# Antibody mutations against 4-carboxymuconolactone decarboxylase

Target, from Actinomycetes: MSELELGMRVRREVLGDDHVDRAIARTTPLTAPFQEFITGYAWGSVWGRDGLDRRTRSCITLAVLTALRAEEELAMHVRAARRNGLSPDEIGEVLLHTAVYAGVPAANSALAVAQRVLDSLDSLDEGDG

Starting Fv, each chain numbered sequentially: VH: QVQLVQSGAEVKKPGSSVKVSCKASGYTSDKYKLEWVRQAPGQGLEWMGIIIHFLFFTDYNQRFKGRVTITADESTSTAYMELSSLRSEDTAVYYCARLNLAGYTWDELWGQGTLVTVSS VL: DIVMTQTPLSLSVTPGQPASISCRSSQSLVDSNGTTWLHWYLQKPGQSPQLLIYEASNRASGVPDRFSGSGSGTDFTLKISRVEAEDVGVYYCMQSNEVPFTFGQGTKLEIK

This is the structural model for those sequences.
């Protein structure tokens, strides 16, 4: 299995089919090299490794995105963390821990993003049942 | 000059399968996306699915419930759409296309269409 | 699936007069980045479809400026300021905001 083939499979498992379908179907000449790079390099060569499980990789990702204040990517990875088995309480712990090293303002903003995403997911789940 | 050239018209019986080819001529890149759209006689356009082969990505309109399979052979720059368990309502012109999703996308291209007639 | 509804389904226009076609989507076509994923196509008799307008309001390469698109959210309009004989055919709106991509039913434009 090529790095790219593995990468696309891992990407779907981590982010979910609906997200990947929407993101990849819109590929353009401008974005194609980046999609190839990120699918192979990030998803195939890093997320696809056995050295850390996906829960742990999600925690690291949430912390880094919080520190970088990358709020759109953070929202996506809060959804992914839920898919990878992190509870809302565990997500909160990651963001709280991150405040110590990335600063309170960044963590405060990240908690607001996480709250919005978690509220959104609860609405969809409760609508089902 | 890039063109999408499709295989010729076919007549099929209900329950059989058809495989339409779409060859990209005029460039050699395996970094392309192709979509399939069909049009029943006198009817509108219906999107069937997409392949972005260099990303190992395919996706399908669930209306076809697993009857459609889209593949590509990068060595020949050819994509294929296979529709199984044919019904009379599958009679249509089948297009391969590279649709323009944004302003700086690949030039939009459409194949000439392949008429598939399903009759008993 | 996002349902796309065009009105009118048929339009007969005297050459030189304006024409207007409406398209309504069952949900917003605006993504989180503010991009509107609505496009217009023309299929001339006996031909494959061709792109006219992308992202609601932008003319594709080679499309005359008498064609314009507008709208946002769920309501979109294609206008032809002065209809010409070569404009005959079927016009489709199409959304690419969600898979499956979907087309409107088409609007047949004829010369009176």
């Amino acid at each position: 299995m090529s790095e790219l083939e593995l990468g696309m499979r891992v990407r779907r498992e981590v982010l979910g089919d609906d997200h990947v379908d929407r993101a990849i179907a819109r590929t353009t000449p401008l974005t194609a090299p980046f999609q190839e790079f990120i699918t192979g390099y990030a998803w195939g060569s890093v997320w696809g490794r056995d050295g850390l499980d996906r829960r742990t990789r999600s925690c690291i990702t949430l912390a880094v995105l919080t520190a970088l204040r990358a709020e759109e990517e953070l929202a996506m990875h809060v959804r992914a963390a839920r898919r990878n088995g992190l509870s809302p309480d565990e997500i909160g712990e990651v963001l709280l821990h991150t405040a110590v090293y990335a600063g309170v303002p960044a963590a405060n903003s990240a908690l607001a993003v996480a709250q919005r995403v978690l509220d959104s997911l609860d609405s969809l789940d409760e609508g089902d049942g | 000059q890039v063109q999408l050239v499709q295989s010729g018209a076919e007549v099929k019986k209900p329950g059989s399968s058809v495989k339409v080819s779409c060859k990209a001529s005029g460039y050699t890149s395996d970094k392309y996306k192709l979509e399939w759209v069909r049009q029943a006689p006198g009817q509108g356009l219906e999107w069937m699915g997409i392949i972005i082969h260099f990303l190992f990505f395919t996706d399908y309109n669930q209306r076809f419930k697993g009857r459609v399979t889209i593949t590509a052979d990068e060595s020949t720059s050819t994509a294929y759409m296979e529709l199984s368990s044919l019904r009379s309502e599958d009679t249509a012109v089948y297009y391969c296309a590279r649709l323009n999703l944004a302003g700086y996308t690949w030039d939009e291209l459409w194949g000439q269409g392949t008429l598939v007639t399903v009759s008993s | 699936d996002i349902v796309m509804t065009q009105t009118p389904l048929s339009l007969s226009v005297t050459p030189g007069q304006p024409a207007s076609i409406s398209c309504r989507s069952s949900q917003s076509l605006v993504d989180s980045n503010g991009t509107t994923w609505l496009h217009w196509y023309l299929q001339k008799p006996g031909q494959s479809p061709q792109l006219l307008i992308y992202e609601a309001s932008n003319r594709a390469s080679g499309v005359p400026d008498r064609f314009s698109g507008s709208g946002s959210g769920t309501d979109f309009t294609l206008k032809i300021s002065r209809v010409e004989a070569e404009d005959v055919g079927v016009y489709y709106c199409m959304q690419s905001n969600e898979v499956p991509f979907t087309f409107g039913q088409g609007t047949k434009l004829e010369i009176k």

All structures and binding outcomes here are computed predictions, not measurements.

## Design 1

Would you expect heavy-chain F54W/F56G with light-chain D31G to help engagement? Originally, F54 contacts target A32 and E36, F56 contacts target L4 and E5, and D31 pairs with target R26.

Prediction: No, it should hinder engagement greatly. No reliable complex emerges, plausibly because the glycines remove both aromatic packing and a salt bridge. The start remains the baseline.

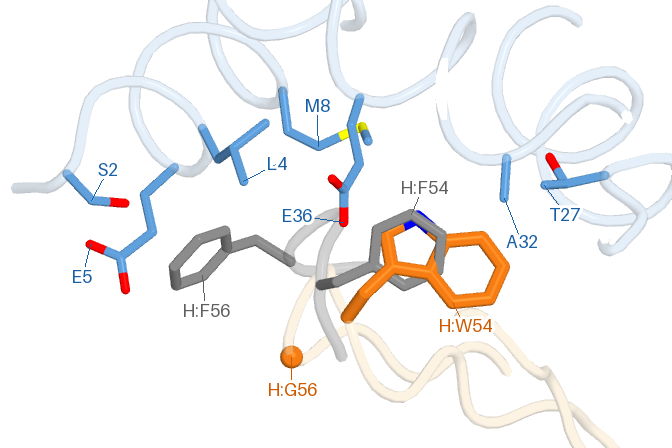
Heavy-chain F54W/F56G near target L4, E5, A32 and E36, with old side chains gray, new ones orange and target residues blue. Throughout, dashed lines are the polar contacts of just the one model drawn; the text follows the consensus of the predictions, so the two can differ.

## Design 2

Is heavy-chain T58N/A102V with light-chain F101P a downgrade? T58 grazes target R12, A102 contacts target T28, and F101 meets target A25.

Prediction: No, essentially a lateral move, so the baseline stays. N58 and V102 keep similar contacts. P101 leaves target A25 and heavy-chain K31 loses its bridge to target E36, suggesting neither contact is essential.

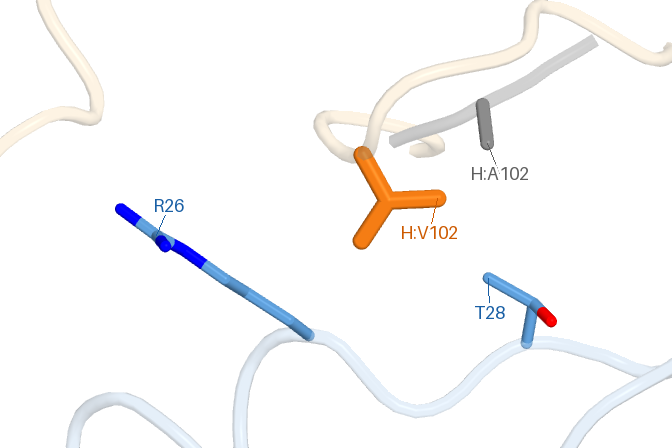
Heavy-chain A102V near target R26 and T28.

## Design 3

Does heavy-chain D59E with light-chain D31E/S96Y compromise binding? D59 sits against like-charged target D21, while D31 pairs with target R26, which S96 grazes.

Prediction: No, it is an improvement and becomes the baseline. E59 adds a salt bridge to target R12, and E31 keeps its own. Y96 lies against target R26 and hydrogen-bonds to the target's A25 backbone. Longer reach may help.

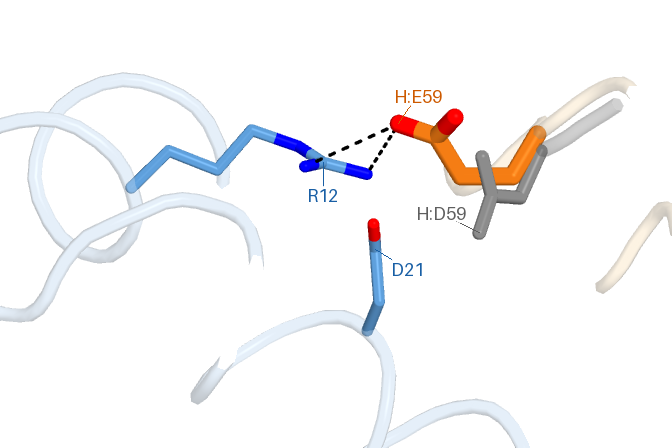
Heavy-chain D59E near target R12 and D21.

## Design 4

True or false: heavy-chain E59D/Y104F with light-chain Y96S would cost some binding. E59 bridges to target R12, Y96 engages target A25 and R26, and Y104 has no stable partner.

Prediction: True, binding is lost. The reversions remove the bridge and backbone hydrogen bond, a plausible cause, though F104, also unpartnered, may contribute.

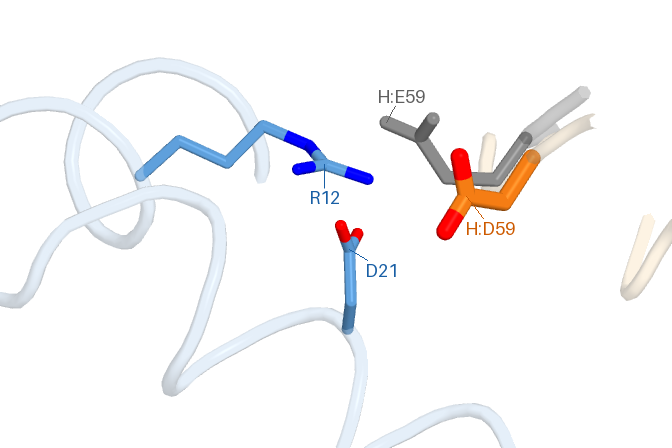
Heavy-chain E59D near target R12 and D21.

## Design 5

Would one anticipate weaker binding from heavy-chain L55G with light-chain N33L/N97Y? L55 contacts target I24, Q35 and E36, N97 hydrogen-bonds to target R26, and N33 is unengaged.

Prediction: Yes, much weaker binding is anticipated. The antibody finds no convincing placement, perhaps because glycine leaves a cavity or tyrosine crowds target R26.

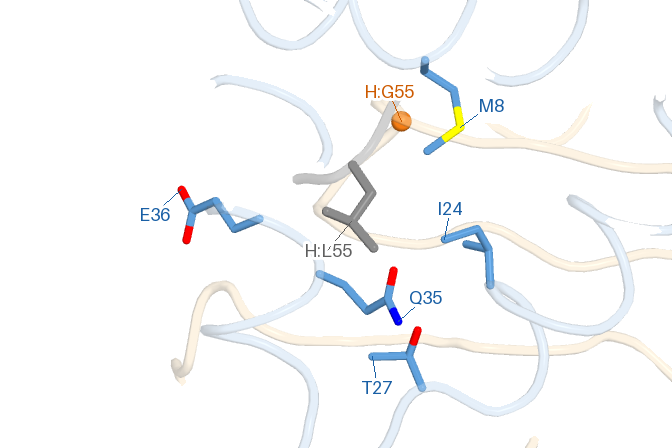
Heavy-chain L55G, overlaid on the baseline pose, near target I24, Q35 and E36.

## Design 6

Should heavy-chain K33Y/I52F with light-chain W37E leave binding intact, or change it? K33 hydrogen-bonds to the target backbone at A25 and T27, I52 contacts target I24, and W37 rests against target R26.

Prediction: Change it, much for the worse. F52 gains contacts, but Y33 loses the hydrogen bonds and E37 only brushes target R26. Those losses probably outweigh the added packing.

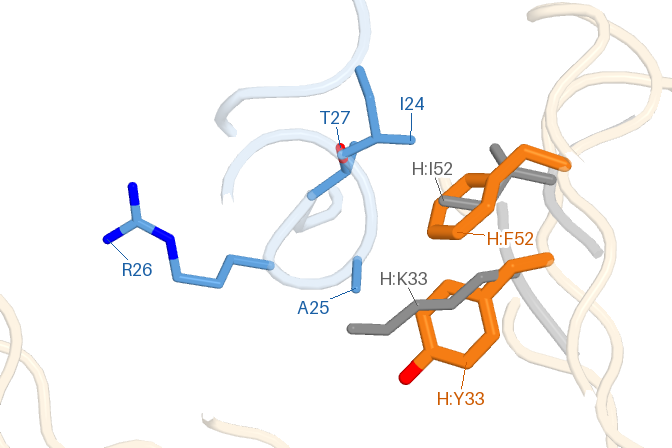
Heavy-chain K33Y/I52F near target I24, A25 and T27.

## Design 7

Would you expect heavy-chain D30N/F57Y with light-chain W37F to help engagement? D30 is unengaged, F57 contacts target M8, R12, D21, I24 and A25, and W37 meets target R26.

Prediction: Yes, it should help, making this the baseline. Y57 keeps target D21, I24 and A25, and F37 keeps target R26. Heavy-chain L99 and L101 settle onto the target's T27–P29 loop, possibly outweighing the lost bridge to target R12.

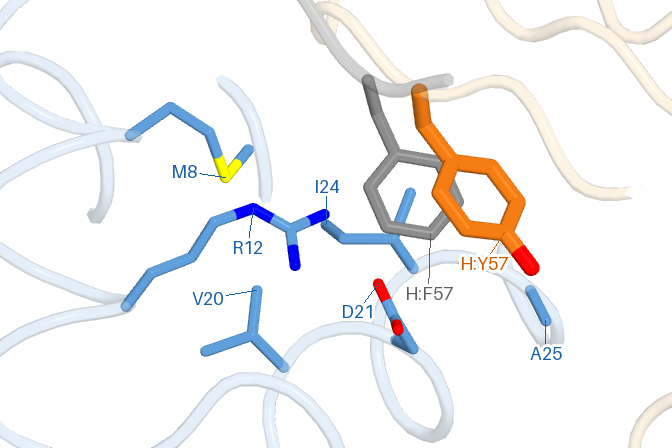
Heavy-chain F57Y near target D21, I24 and A25.

## Design 8

Should heavy-chain K31R/Y57R with light-chain F101L be considered a downgrade? K31 pairs with target E36, Y57 covers target D21, I24 and A25, and F101 also meets that alanine.

Prediction: Yes, a large downgrade, with no dependable pose. Arginine may poorly replace a ring on the target's nonpolar I24 and A25.

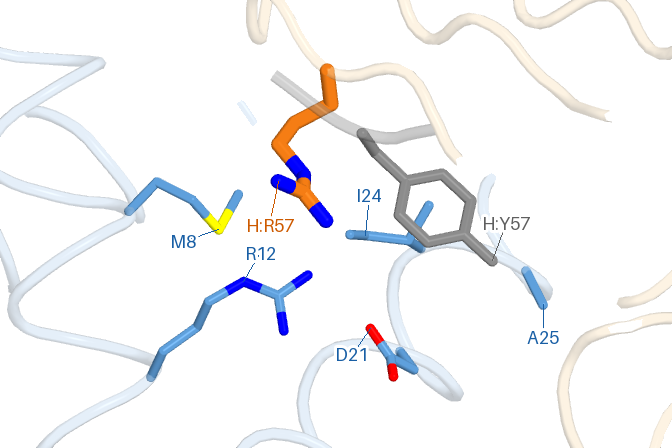
Heavy-chain Y57R near target R12, D21, I24 and A25.

## Design 9

Does heavy-chain Y104F with light-chain A60D/Y96S compromise binding? Y104 contacts target L30 and P33, Y96 now only grazes target R26 and T28, and A60 is unengaged.

Prediction: Yes, severely. F104 scarcely reaches the target, and heavy-chain L99 and L101 lose packing on its loop. This may explain the decline despite added polar contacts with target R12 and D21.

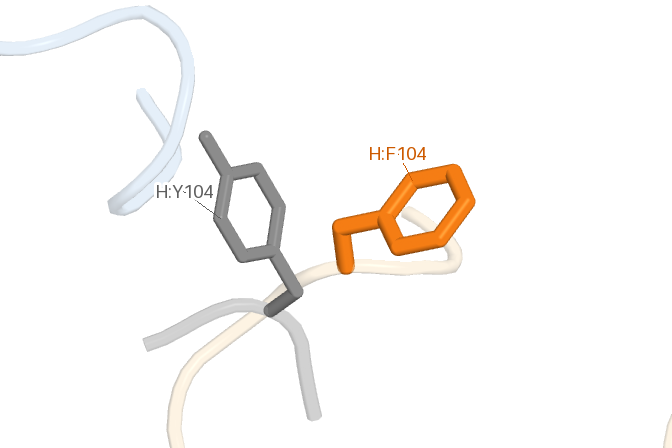
Heavy-chain Y104F, with the baseline overlaid on the new pose and no target residue close enough to draw.

## Design 10

True or false: heavy-chain E59D with light-chain E31D/N97L would cost some binding. E59 lies near target D21, while E31 pairs with target R26 and N97 hydrogen-bonds to it.

Prediction: False; it gains binding and becomes the baseline. L97 keeps the backbone hydrogen bond and packs against target R26, while light-chain E98 takes over the salt bridge. Leucine plausibly suits arginine's hydrocarbon stem.

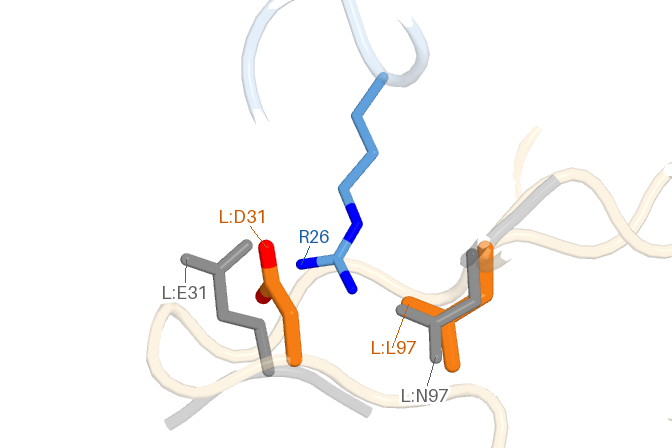
Light-chain E31D/N97L near target R26.

## Design 11

Would one anticipate weaker binding from heavy-chain F56N/Y104V with light-chain F101N? F56 covers target L4, E5 and M8, Y104 contacts target L30, and F101 meets target A25.

Prediction: Yes, far weaker. No credible complex forms, likely because aromatic rings vanish from several largely nonpolar patches together.

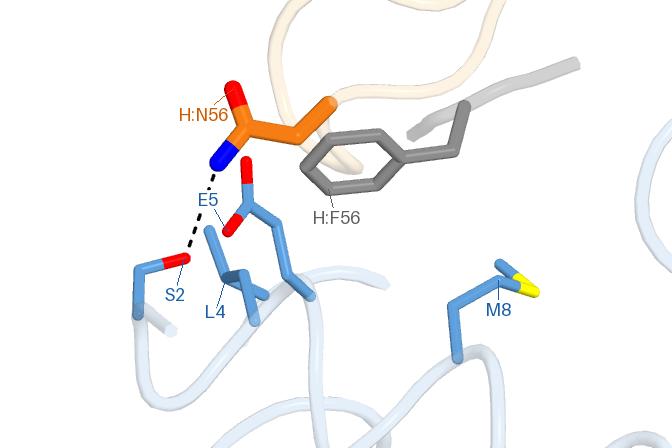
Heavy-chain F56N near target L4, E5 and M8.

## Design 12

Should heavy-chain Y104M with light-chain L97Q/V99I leave binding intact, or change it? Y104 contacts target L30, L97 holds target R26, and V99 grazes target A25.

Prediction: Change it, for the worse. M104 keeps its contact and I99 gains packing. However, target R26 loses both the leucine packing and its bridge to light-chain E98, the likelier cause.

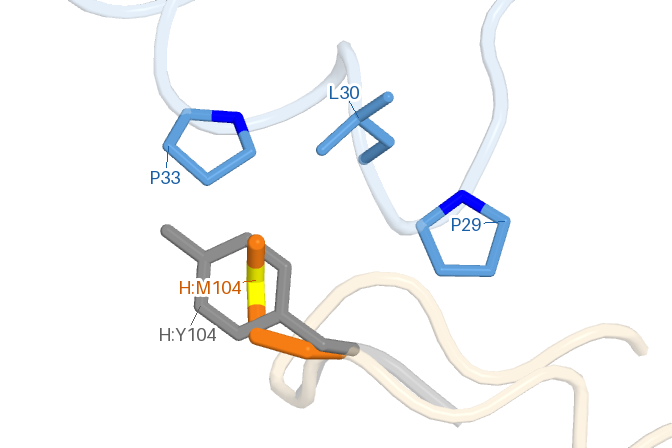
Heavy-chain Y104M near target P29, L30 and P33.

## Design 13

Would you expect heavy-chain F56K/Y57D with light-chain S32F to help engagement? F56 covers target L4, E5 and M8, Y57 covers target D21, I24 and A25, and S32 brushes target E72.

Prediction: No, it should hinder engagement greatly, leaving no trustworthy pose. Charges probably suit these patches poorly, and D57 may repel target D21.

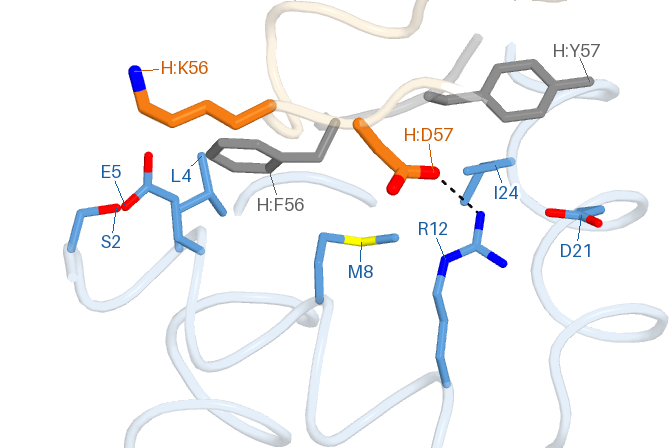
Heavy-chain F56K/Y57D near target L4, M8, D21 and I24.

## Design 14

Is heavy-chain F54W/W106S with light-chain L97F a downgrade? F54 contacts target E36, W106 covers target T28 and P29, and L97 holds target R26.

Prediction: Yes, a large one. F97 preserves leucine's contacts, but W54 and S106 only skim the target, and light-chain E98 loses its bridge to target R26. Each loss could contribute.

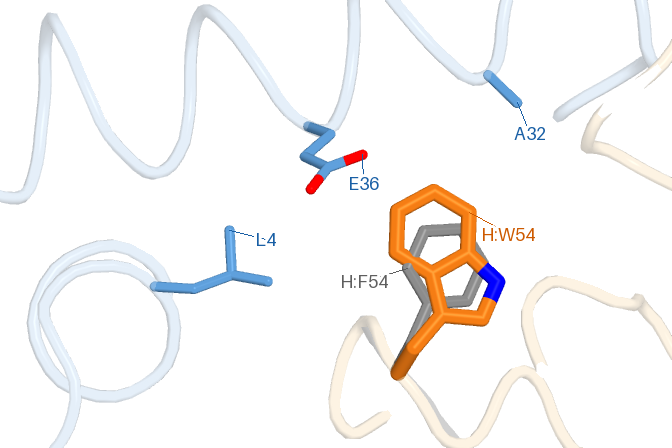
Heavy-chain F54W near target L4, A32 and E36.

## Design 15

Does heavy-chain Y104L/W106Y with light-chain F101G compromise binding? Y104 contacts target L30, W106 covers target T28 and P29, and F101 meets target A25.

Prediction: Yes, severely. L104 and G101 disengage, Y106 keeps only target P29, and heavy-chain K33 loses its hydrogen bond to target T27. A loosened grip on the loop seems responsible.

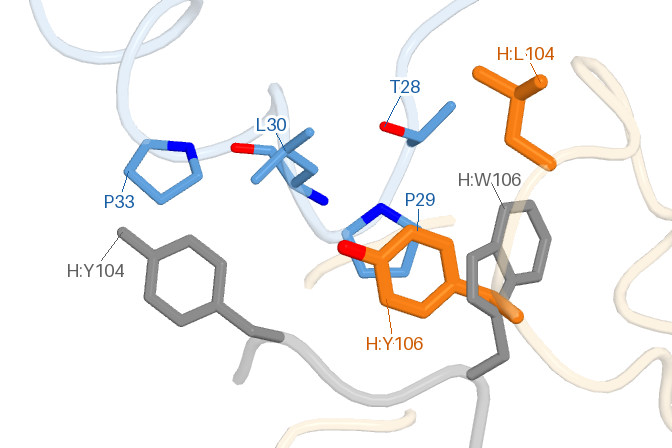
Heavy-chain Y104L/W106Y near target T28, P29 and L30.

## Design 16

True or false: heavy-chain F54R/T105M with light-chain L97E would cost some binding. F54 contacts target E36, T105 grazes target P29, and L97 holds target R26.

Prediction: True, much binding is lost. R54 pairs with target E36, and E97 with target R22 and R26. Yet heavy-chain K31 loses its bridge and loop packing recedes, suggesting that new charge pairs cannot repay lost packing.

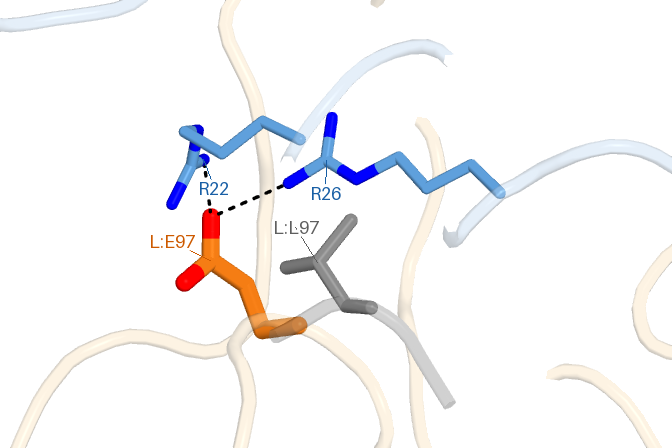
Light-chain L97E near target R22 and R26.

## What the target wants

Design 10 ranks best, with predicted binding far better than the start. It carries heavy-chain D30N/F57Y and light-chain W37F/S96Y/N97L.

Final sequence: VH: QVQLVQSGAEVKKPGSSVKVSCKASGYTSNKYKLEWVRQAPGQGLEWMGIIIHFLFYTDYNQRFKGRVTITADESTSTAYMELSSLRSEDTAVYYCARLNLAGYTWDELWGQGTLVTVSS VL: DIVMTQTPLSLSVTPGQPASISCRSSQSLVDSNGTTFLHWYLQKPGQSPQLLIYEASNRASGVPDRFSGSGSGTDFTLKISRVEAEDVGVYYCMQYLEVPFTFGQGTKLEIK

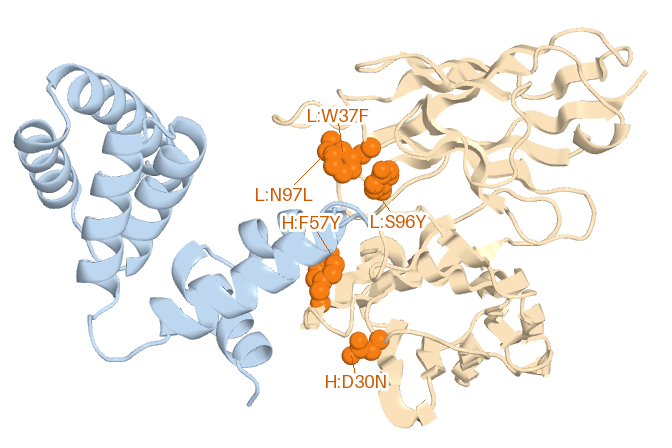
The final complex, with target pale blue, binder pale orange and side chains differing from the start as orange spheres.

Because mutations come in groups, individual preferences are inferences. Against the target's helices, the predictions favor heavy-chain aromatics at 54, 56 and 57, alongside aliphatic I52 and L55. At the target's T27–L30 loop, they favor a backbone hydrogen bond from heavy-chain K33 and packing from heavy-chain L99, L101, Y104 and W106. Around target R26, they favor light-chain F37 and L97 for packing, with light-chain E98 supplying the opposite charge.

The predictions disfavor glycine or charged replacements across heavy-chain 54–57, tryptophan at heavy-chain 54, replacing heavy-chain Y104 or W106, and trading close packing for extra salt bridges.